The binder covers a largely nonpolar surface of a bacterial DUF4150 domain-containing protein, where short strands meet proline-rich loops. It is a 67-residue minibinder with two helices.

Target sequence: MADFILTMGDLAMFNPAFGAAIVTVIPGNLTGTGKMMINKKMVCIDGDEKTVMVPGCPYITASHPIPGVGMLSIASLAPNQKALRTKSNNKPVLLKGGTFNAKFQVLVPAQQPTPAGPVPDATPQYSGTGTFMTTNMRVKGT

Starting binder sequence: MEDDEDESDRRFLRQMRRQMRRVIREIERLMRAYGKKKSARARRLRRFYRLMRRQMRRQLRLVERFL

Predicted structure:
């Protein structure tokens, strides 16, 4: 299935729902390291999604109303987000596709207030979803 | 003209918008729950909730621009 090729500076948009966690998300910016260019921007290639990191995102859970902080990243791409045939630097280019799997790594745990003192959220990370938004509305890869 | 990919993208963005609105409502409920407490801790917590709400409102506006 053909879809738009992602380029440097395209956005990774995150759903704020991460299972039991509710995250105040901020978009990530893709790095493009492919030598091929679209609209004077380097294309994103396999591996470029791993550099998307958005620290400093507050979160809460239903039982932990005192906010914590964590980092957003891309855990894995959907199959339709890597090209099968279109390559740059001998690596598949990245495609807009559907939804990717997201990860939220807890850095400062959210807290549950109790009479005996605050109890921290014991979950070290949460899973979520996101999608890409691109300014490239012309060139597709396969 | 709308195809399956465009409608799928819009459905996901509408879902994100819905979730962001729910997050804002939950933050506002927490701000009310801690609104009467006078401690330094309660004041810091209310400030943090206001920052969270401001950030979520910014992201909600961004999502709405794509819809």
């Amino acid at each position: 299935m053909a879809d738009f090729i992602l380029t440097m500076g395209d956005l990774a948009m995150f759903n704020p729902a991460f299972g039991a966690a509710i995250v105040t998300v901020i978009p990530g910016n893709l790095t493009g390291t492919g030598k091929m260019m679209i609209n004077k921007k380097m294309v994103c290639i396999d591996g470029d999604e791993k550099t998307v990191m958005v620290p400093g995102c507050p979160y809460i859970t239903a039982s932990h109303p005192i906010p914590g902080v964590g980092m957003l990243s891309i855990a894995s791409l959907a199959p339709n987000q890597k090209a099968l045939r279109t390559k740059s630097n001998n690596k598949p280019v990245l495609l807009k596709g559907g939804t990717f799997n997201a990860k939220f790594q807890v850095l400062v745990p959210a807290q549950q207030p109790t009479p005996a003192g605050p109890v921290p959220d014991a979950t070290p990370q949460y899973s979520g979803t996101g999608t890409f938004m691109t300014t490239n509305m012309r060139v597709k890869g396969t | 003209m709308e195809d399956d990919e465009d409608e799928s993208d819009r459905r996901f963005l509408r879902q994100m918008r819905r979730q962001m609105r729910r997050v804002i409502r939950e933050i506002e409920r927490l701000m009310r729950a801690y609104g009467k407490k006078k401690s330094a801790r309660a004041r810091r917590l209310r400030r943090f909730y206001r920052l969270m709400r401001r950030q979520m409102r910014r992201q909600l506006r961004l999502v709405e621009r794509f819809l």

All structures and outcomes here are computed predictions, untested by experiment. Each variant makes its swaps on the baseline, the best binder so far, and is compared with it.

## Variant 1

Problem: Would a variant with leucine in place of Met20 and phenylalanine in place of Leu62 outcompete the baseline?

Solution: No, it is predicted to lose. Leu20 in helix 1 still meets target Pro16, and Phe62 in helix 2 still meets target Met13, but binder Phe48 leaves target Pro58. The new shapes may fit less well while gaining no partners.

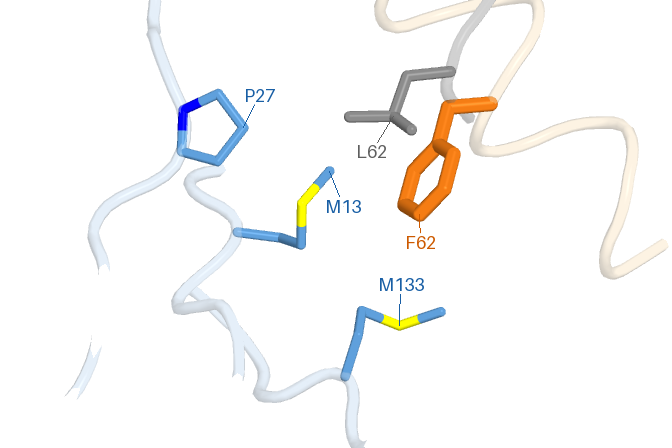
Phenylalanine (new, orange) in place of Leu62 (old, gray), with target Met13, Pro27 and Met133 (blue). Dashes in these pictures mark polar contacts in a single prediction; the text follows the consensus of the predictions, so the two can differ.

## Variant 2

Problem: Are glutamine in place of Met16 and phenylalanine in place of Leu45 neutral for binding?

Solution: No, they are predicted to be very detrimental, and the binder cannot be placed reliably. Baseline Met16 in helix 1 lies across target Met13, Phe14 and Asn15, while Leu45 in helix 2 rests on target Pro67. Polar glutamine may suit the first site poorly, or phenylalanine may crowd the second.

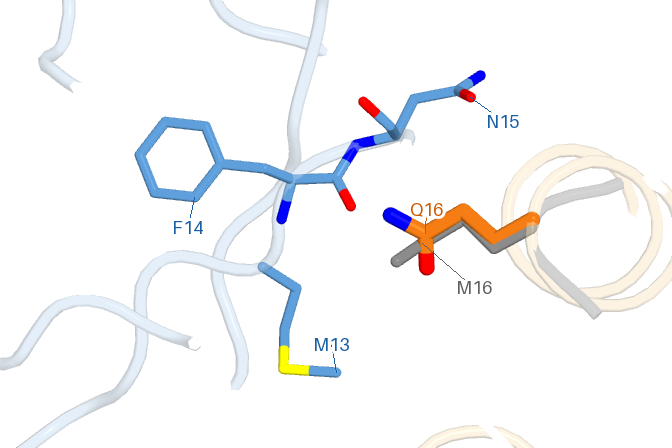
Glutamine in place of Met16, with target Met13, Phe14 and Asn15.

## Variant 3

Problem: In the model, do alanine in place of Val23 and leucine in place of Phe66 tighten or loosen the complex?

Solution: Neither; the modelled complex is about as tight. Val23 in helix 1 contacts target Pro16 and Ile22, whereas alanine only grazes Ile22. At the end of helix 2, Leu66 keeps target Met133 and adds Met13, suggesting that an aromatic ring is optional there.

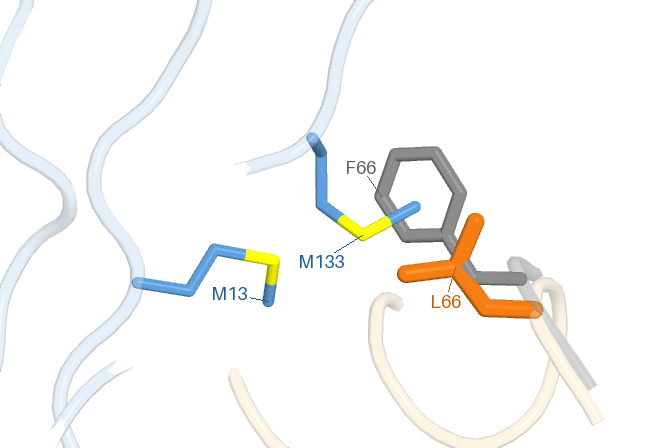
Leucine in place of Phe66, with target Met13 and Met133.

## Variant 4

Problem: Do serine in place of Phe12 and threonine in place of Met52 improve or worsen binding?

Solution: They greatly worsen predicted binding, leaving the binder's position uncertain. Baseline Phe12 in helix 1 covers target Thr99, Gly130 and Thr131; Met52 in helix 2 spans target Thr24, Pro58 and Pro67. Short, polar replacements probably cover less surface, though their separate costs are unknown.

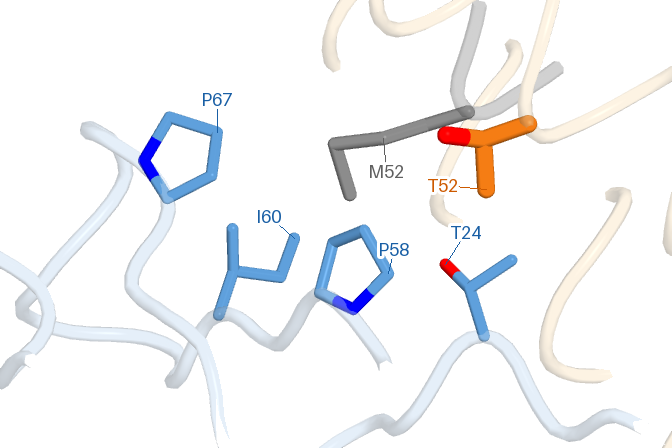
Threonine in place of Met52, with target Thr24, Pro58, Ile60 and Pro67.

## Variant 5

Problem: Would leucine in place of Glu5 and glutamate in place of Met56 beat the baseline?

Solution: No, this variant would plausibly lose. Leu5 removes a negative charge in helix 1 near target Asp3 but finds no lasting partner. Glu56 in helix 2 trades packing against target Pro16 and Thr24 for a hydrogen bond to the target's Val25 backbone, perhaps too little return for placing a charge there.

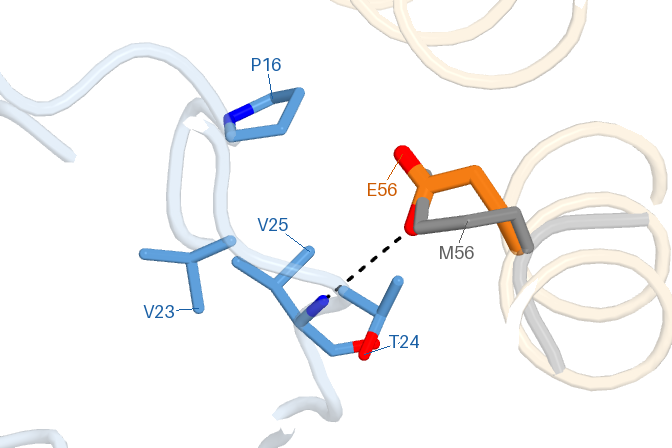
Glutamate in place of Met56, with target Pro16, Val23, Thr24 and Val25.

## Variant 6

Problem: Is it neutral to put serine in place of Phe12 and tyrosine in place of Phe48, Met56 and Gln59?

Solution: No, the predicted harm is large, and no dependable arrangement emerges. In the baseline's helix 2, Phe48 meets target Pro58 and Pro67, Met56 meets target Pro16 and Thr24, and Gln59 meets target Pro27. The tyrosines may crowd this face while serine reduces helix 1's coverage.

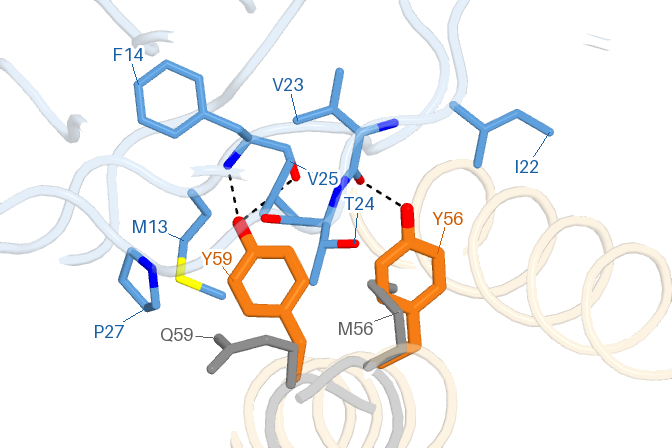
Tyrosine in place of Met56 and Gln59, with target residues including Thr24, Val25 and Pro27.

## Variant 7

Problem: Do phenylalanine in place of Asp4 and methionine in place of Phe48 tighten or loosen the modelled complex?

Solution: They tighten the modelled complex greatly, and this becomes the baseline. Position 4 in helix 1 has no stable contact before or after, and Met48 in helix 2 keeps target Pro67 but loses Pro58. The contacts do not explain the gain; a flexible methionine may simply settle more easily.

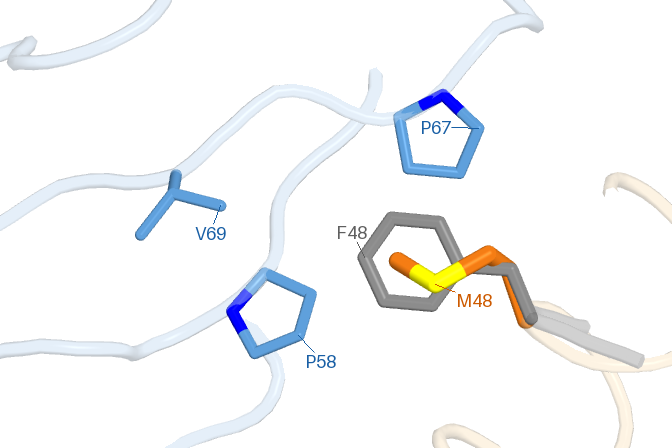
Methionine in place of Phe48, with target Pro58, Pro67 and Val69.

## Variant 8

Problem: Does binding improve or worsen with lysine in place of Leu30, glutamine in place of Met56, methionine in place of Leu62 and glycine in place of Phe66?

Solution: Predicted binding worsens sharply, with no trustworthy placement. Baseline Leu30 in helix 1 touches target Pro65; in helix 2, Met56 touches target Pro16 and Thr24, Leu62 target Met13, and Phe66 target Met133. Lysine, glutamine and glycine probably strip away too much nonpolar packing together.

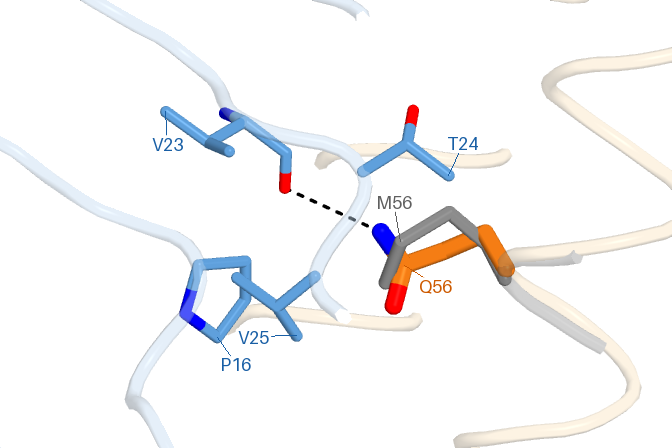
Glutamine in place of Met56, with target Pro16, Val23, Thr24 and Val25.

## Variant 9

Problem: Would methionine in place of Glu26 and proline in place of Met48 outcompete the baseline?

Solution: No, the variant is predicted to lose heavily. Met26 in helix 1 packs against target Ile22 and Ile60, which glutamate only brushes. However, Pro48 hardly reaches target Pro67, and binder Phe12 loses target Thr129. Proline lacks a backbone amide hydrogen and likely distorts helix 2.

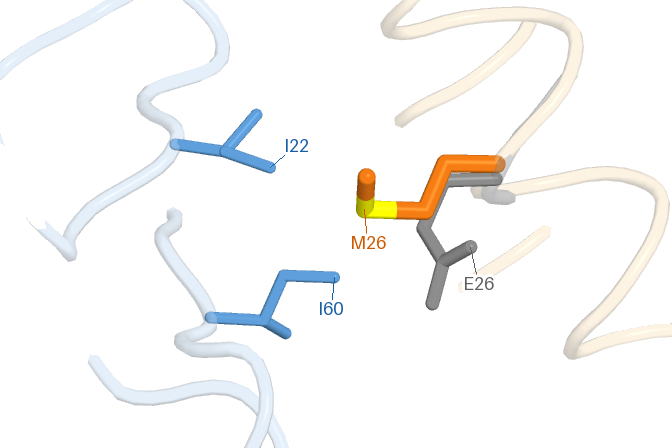
Methionine in place of Glu26, with target Ile22 and Ile60.

## Variant 10

Problem: Are glutamine in place of Asp9 and tryptophan in place of Arg41 neutral for binding?

Solution: No, they are predicted to be beneficial, and both join the baseline. Gln9 in helix 1 packs against target Lys96 and hydrogen-bonds to target Thr131 and the Phe132 backbone, while binder Asp6 takes over Asp9's salt bridge to Lys96. In helix 2, Trp41 covers target Ile66 where arginine had no regular partner, although binder Leu45 loses that contact. Either swap could supply the gain.

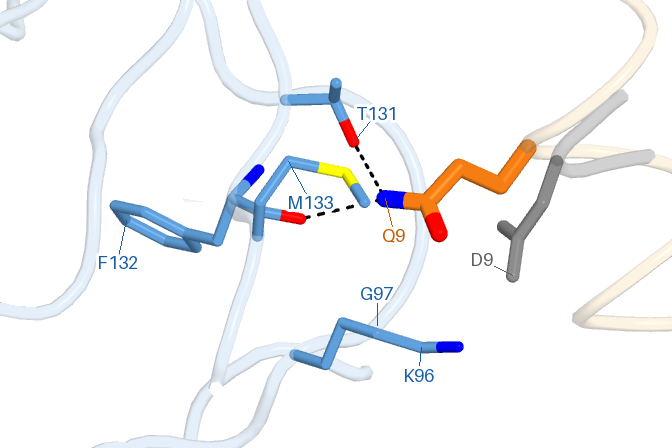
Glutamine in place of Asp9, with target residues including Lys96, Thr131 and Phe132.

## Variant 11

Problem: Do leucine in place of Met56 and tryptophan in place of Val63 tighten or loosen the modelled complex?

Solution: They loosen it considerably in the model. In helix 2, Leu56 keeps target Thr24 but loses Pro16. Trp63 presses on target Met13 and Val25, whereas valine just brushes Met13, and binder Gln19 loses target Ala17. The large ring or leucine's branching may disturb the fit despite the added packing.

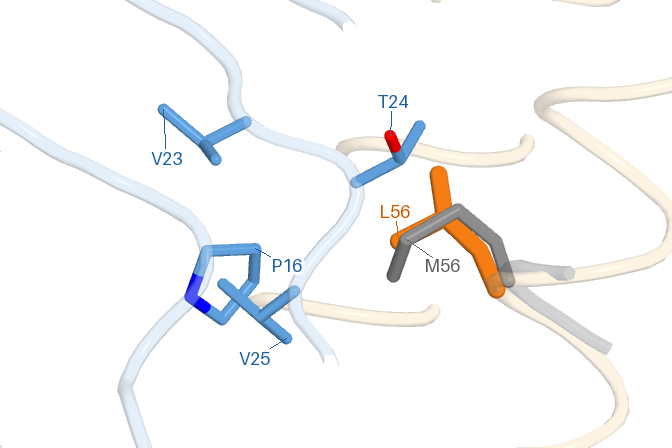
Leucine in place of Met56, with target Pro16, Val23, Thr24 and Val25.

## Variant 12

Problem: Do aspartate in place of Gln19, isoleucine in place of Glu26, tyrosine in place of Arg44 and alanine in place of Leu45 improve or worsen binding?

Solution: They improve predicted binding, and all four enter the baseline. In helix 1, Asp19 keeps target Pro16 and exchanges Ala17 for a hydrogen bond to Asn15, while Ile26 firms up contact with target Ile22. In helix 2, Tyr44 covers target Ile66 and Pro67 and hydrogen-bonds to Pro67's backbone, where arginine made no steady contact. Ala45 largely withdraws from Pro67, perhaps making room. Binder Tyr34 and Met52 also gain target Pro65 and Tyr59, respectively.

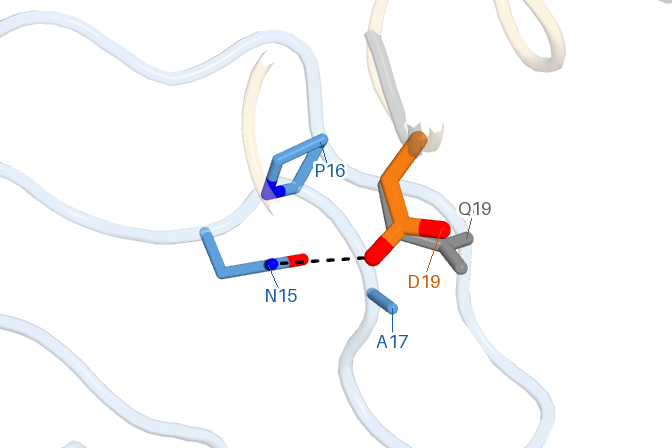
Aspartate in place of Gln19, with target Asn15, Pro16 and Ala17.

## Variant 13

Problem: Would asparagine in place of Arg22 and phenylalanine in place of Val23 beat the baseline?

Solution: Plausibly not; they look evenly matched in the model. In helix 1, Asn22 drops faint contacts with target Ala17 and Ile22. Phe23 keeps target Ile22 and trades Pro16 for target Val23 and Thr24. This site apparently accepts extra bulk without rewarding it.

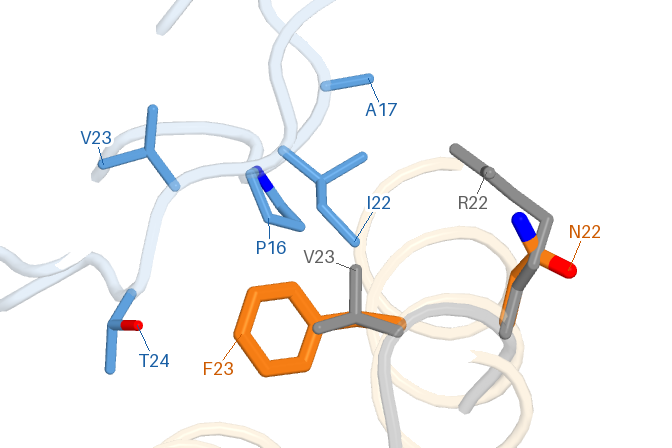
Phenylalanine in place of Val23 and asparagine in place of Arg22, with target Pro16, Ala17, Ile22, Val23 and Thr24.

## Variant 14

Problem: Are methionine in place of Ala45 and phenylalanine in place of Gln59 neutral for binding?

Solution: No, they are predicted to be detrimental. Both strengthen light contacts from helix 2: Met45 packs against target Ile66 and Pro67, and Phe59 against target Met13, Val25 and Pro27. Yet binder Tyr44 loses Ile66 and its hydrogen bond, and binder Tyr34 loses target Pro65. Methionine may be competing with Tyr44 for space.

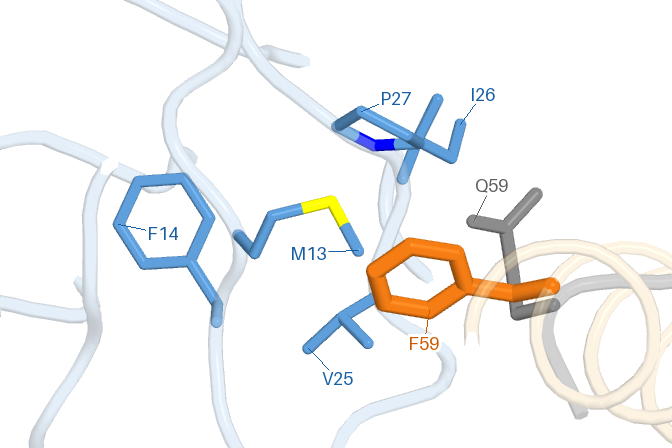
Phenylalanine in place of Gln59, with target residues including Met13, Val25 and Pro27.

## Variant 15

Problem: Do asparagine in place of Asp6 and alanine in place of Val23 tighten or loosen the modelled complex?

Solution: Neither; predicted binding is about the same. In helix 1, Asn6 turns the salt bridge with target Lys96 into a hydrogen bond, and Ala23 again leaves target Pro16 and scarcely reaches Ile22. Binder Met56 shifts from target Thr24 to Pro16, possibly compensating.

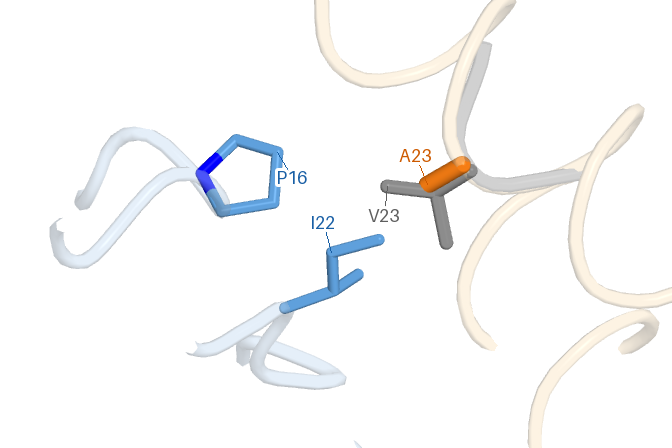
Alanine in place of Val23, with target Pro16 and Ile22.

## Variant 16

Problem: Do aspartate in place of Glu2, tyrosine in place of Gln9, alanine in place of Phe12 and glutamate in place of Met20 improve or worsen binding?

Solution: Neither; the prediction looks neutral. Along helix 1, Asp2 preserves a salt bridge with target Lys140, and Glu20 still meets target Pro16. Ala12 gives up most of phenylalanine's packing on the target's Thr99 and Thr129 to Thr131. Tyr9 keeps the hydrogen bond to the target's Phe132 backbone and packs against Lys96 and Thr131 instead of hydrogen-bonding to Thr131, which may offset that loss.

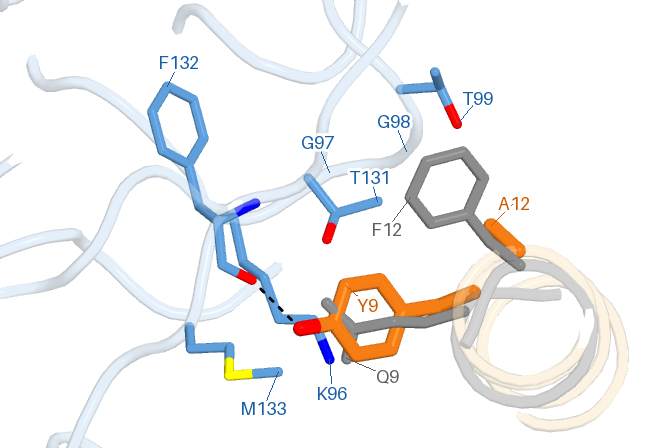
Tyrosine in place of Gln9 and alanine in place of Phe12, with target residues including Lys96, Thr99, Thr131 and Phe132.

## The overall best design

Variant 12, which also carries the swaps of variants 7 and 10, has a confidently modelled interface and is predicted to bind far better than the starting design.

Final binder sequence: MEDFEDESQRRFLRQMRRDMRRVIRIIERLMRAYGKKKSAWARYARRMYRLMRRQMRRQLRLVERFL

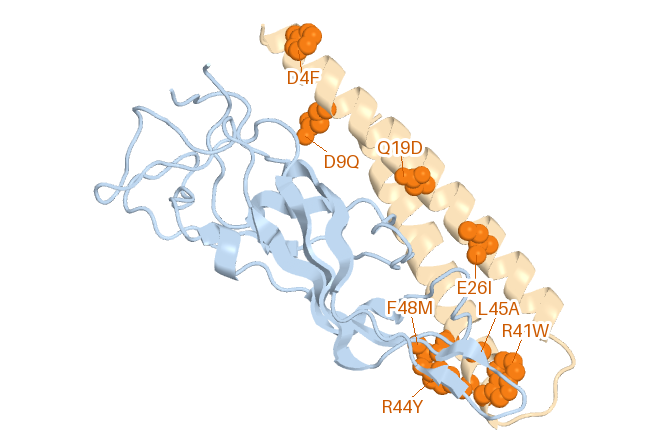
The final complex, with the target pale blue, the binder pale orange and side chains that differ from the start as orange spheres.

## What this target wants

The predictions favor flexible, nonpolar side chains at the center: binder Met16 against target Met13 to Asn15, Met48 and Met52 against target Pro58 and Pro67, and Met56 against target Thr24. They favor aromatics at binder positions 34, 41 and 44 around the target's Pro65 to Pro67 loop, with a small residue at 45. Nonpolar binder residues at 26, 62 and 66 cover target Ile22, Met13 and Met133.

Polar partners suit the edges: binder Asp19 for target Asn15, hydrogen-bonding side chains at binder positions 6 and 9 for target Lys96 and the Phe132 backbone, and an acid at 2 for target Lys140. Binder position 23 tolerates small or large nonpolar residues, and Phe12 can shrink to alanine, at least alongside Tyr9.

The predictions disfavor variants with polar residues at binder positions 16 or 52, serine at 12, any tested replacement of Met56, proline within helix 2, or large rings at 45, 59, 62 or 63. Because every variant combines swaps, these preferences for individual positions remain inferences.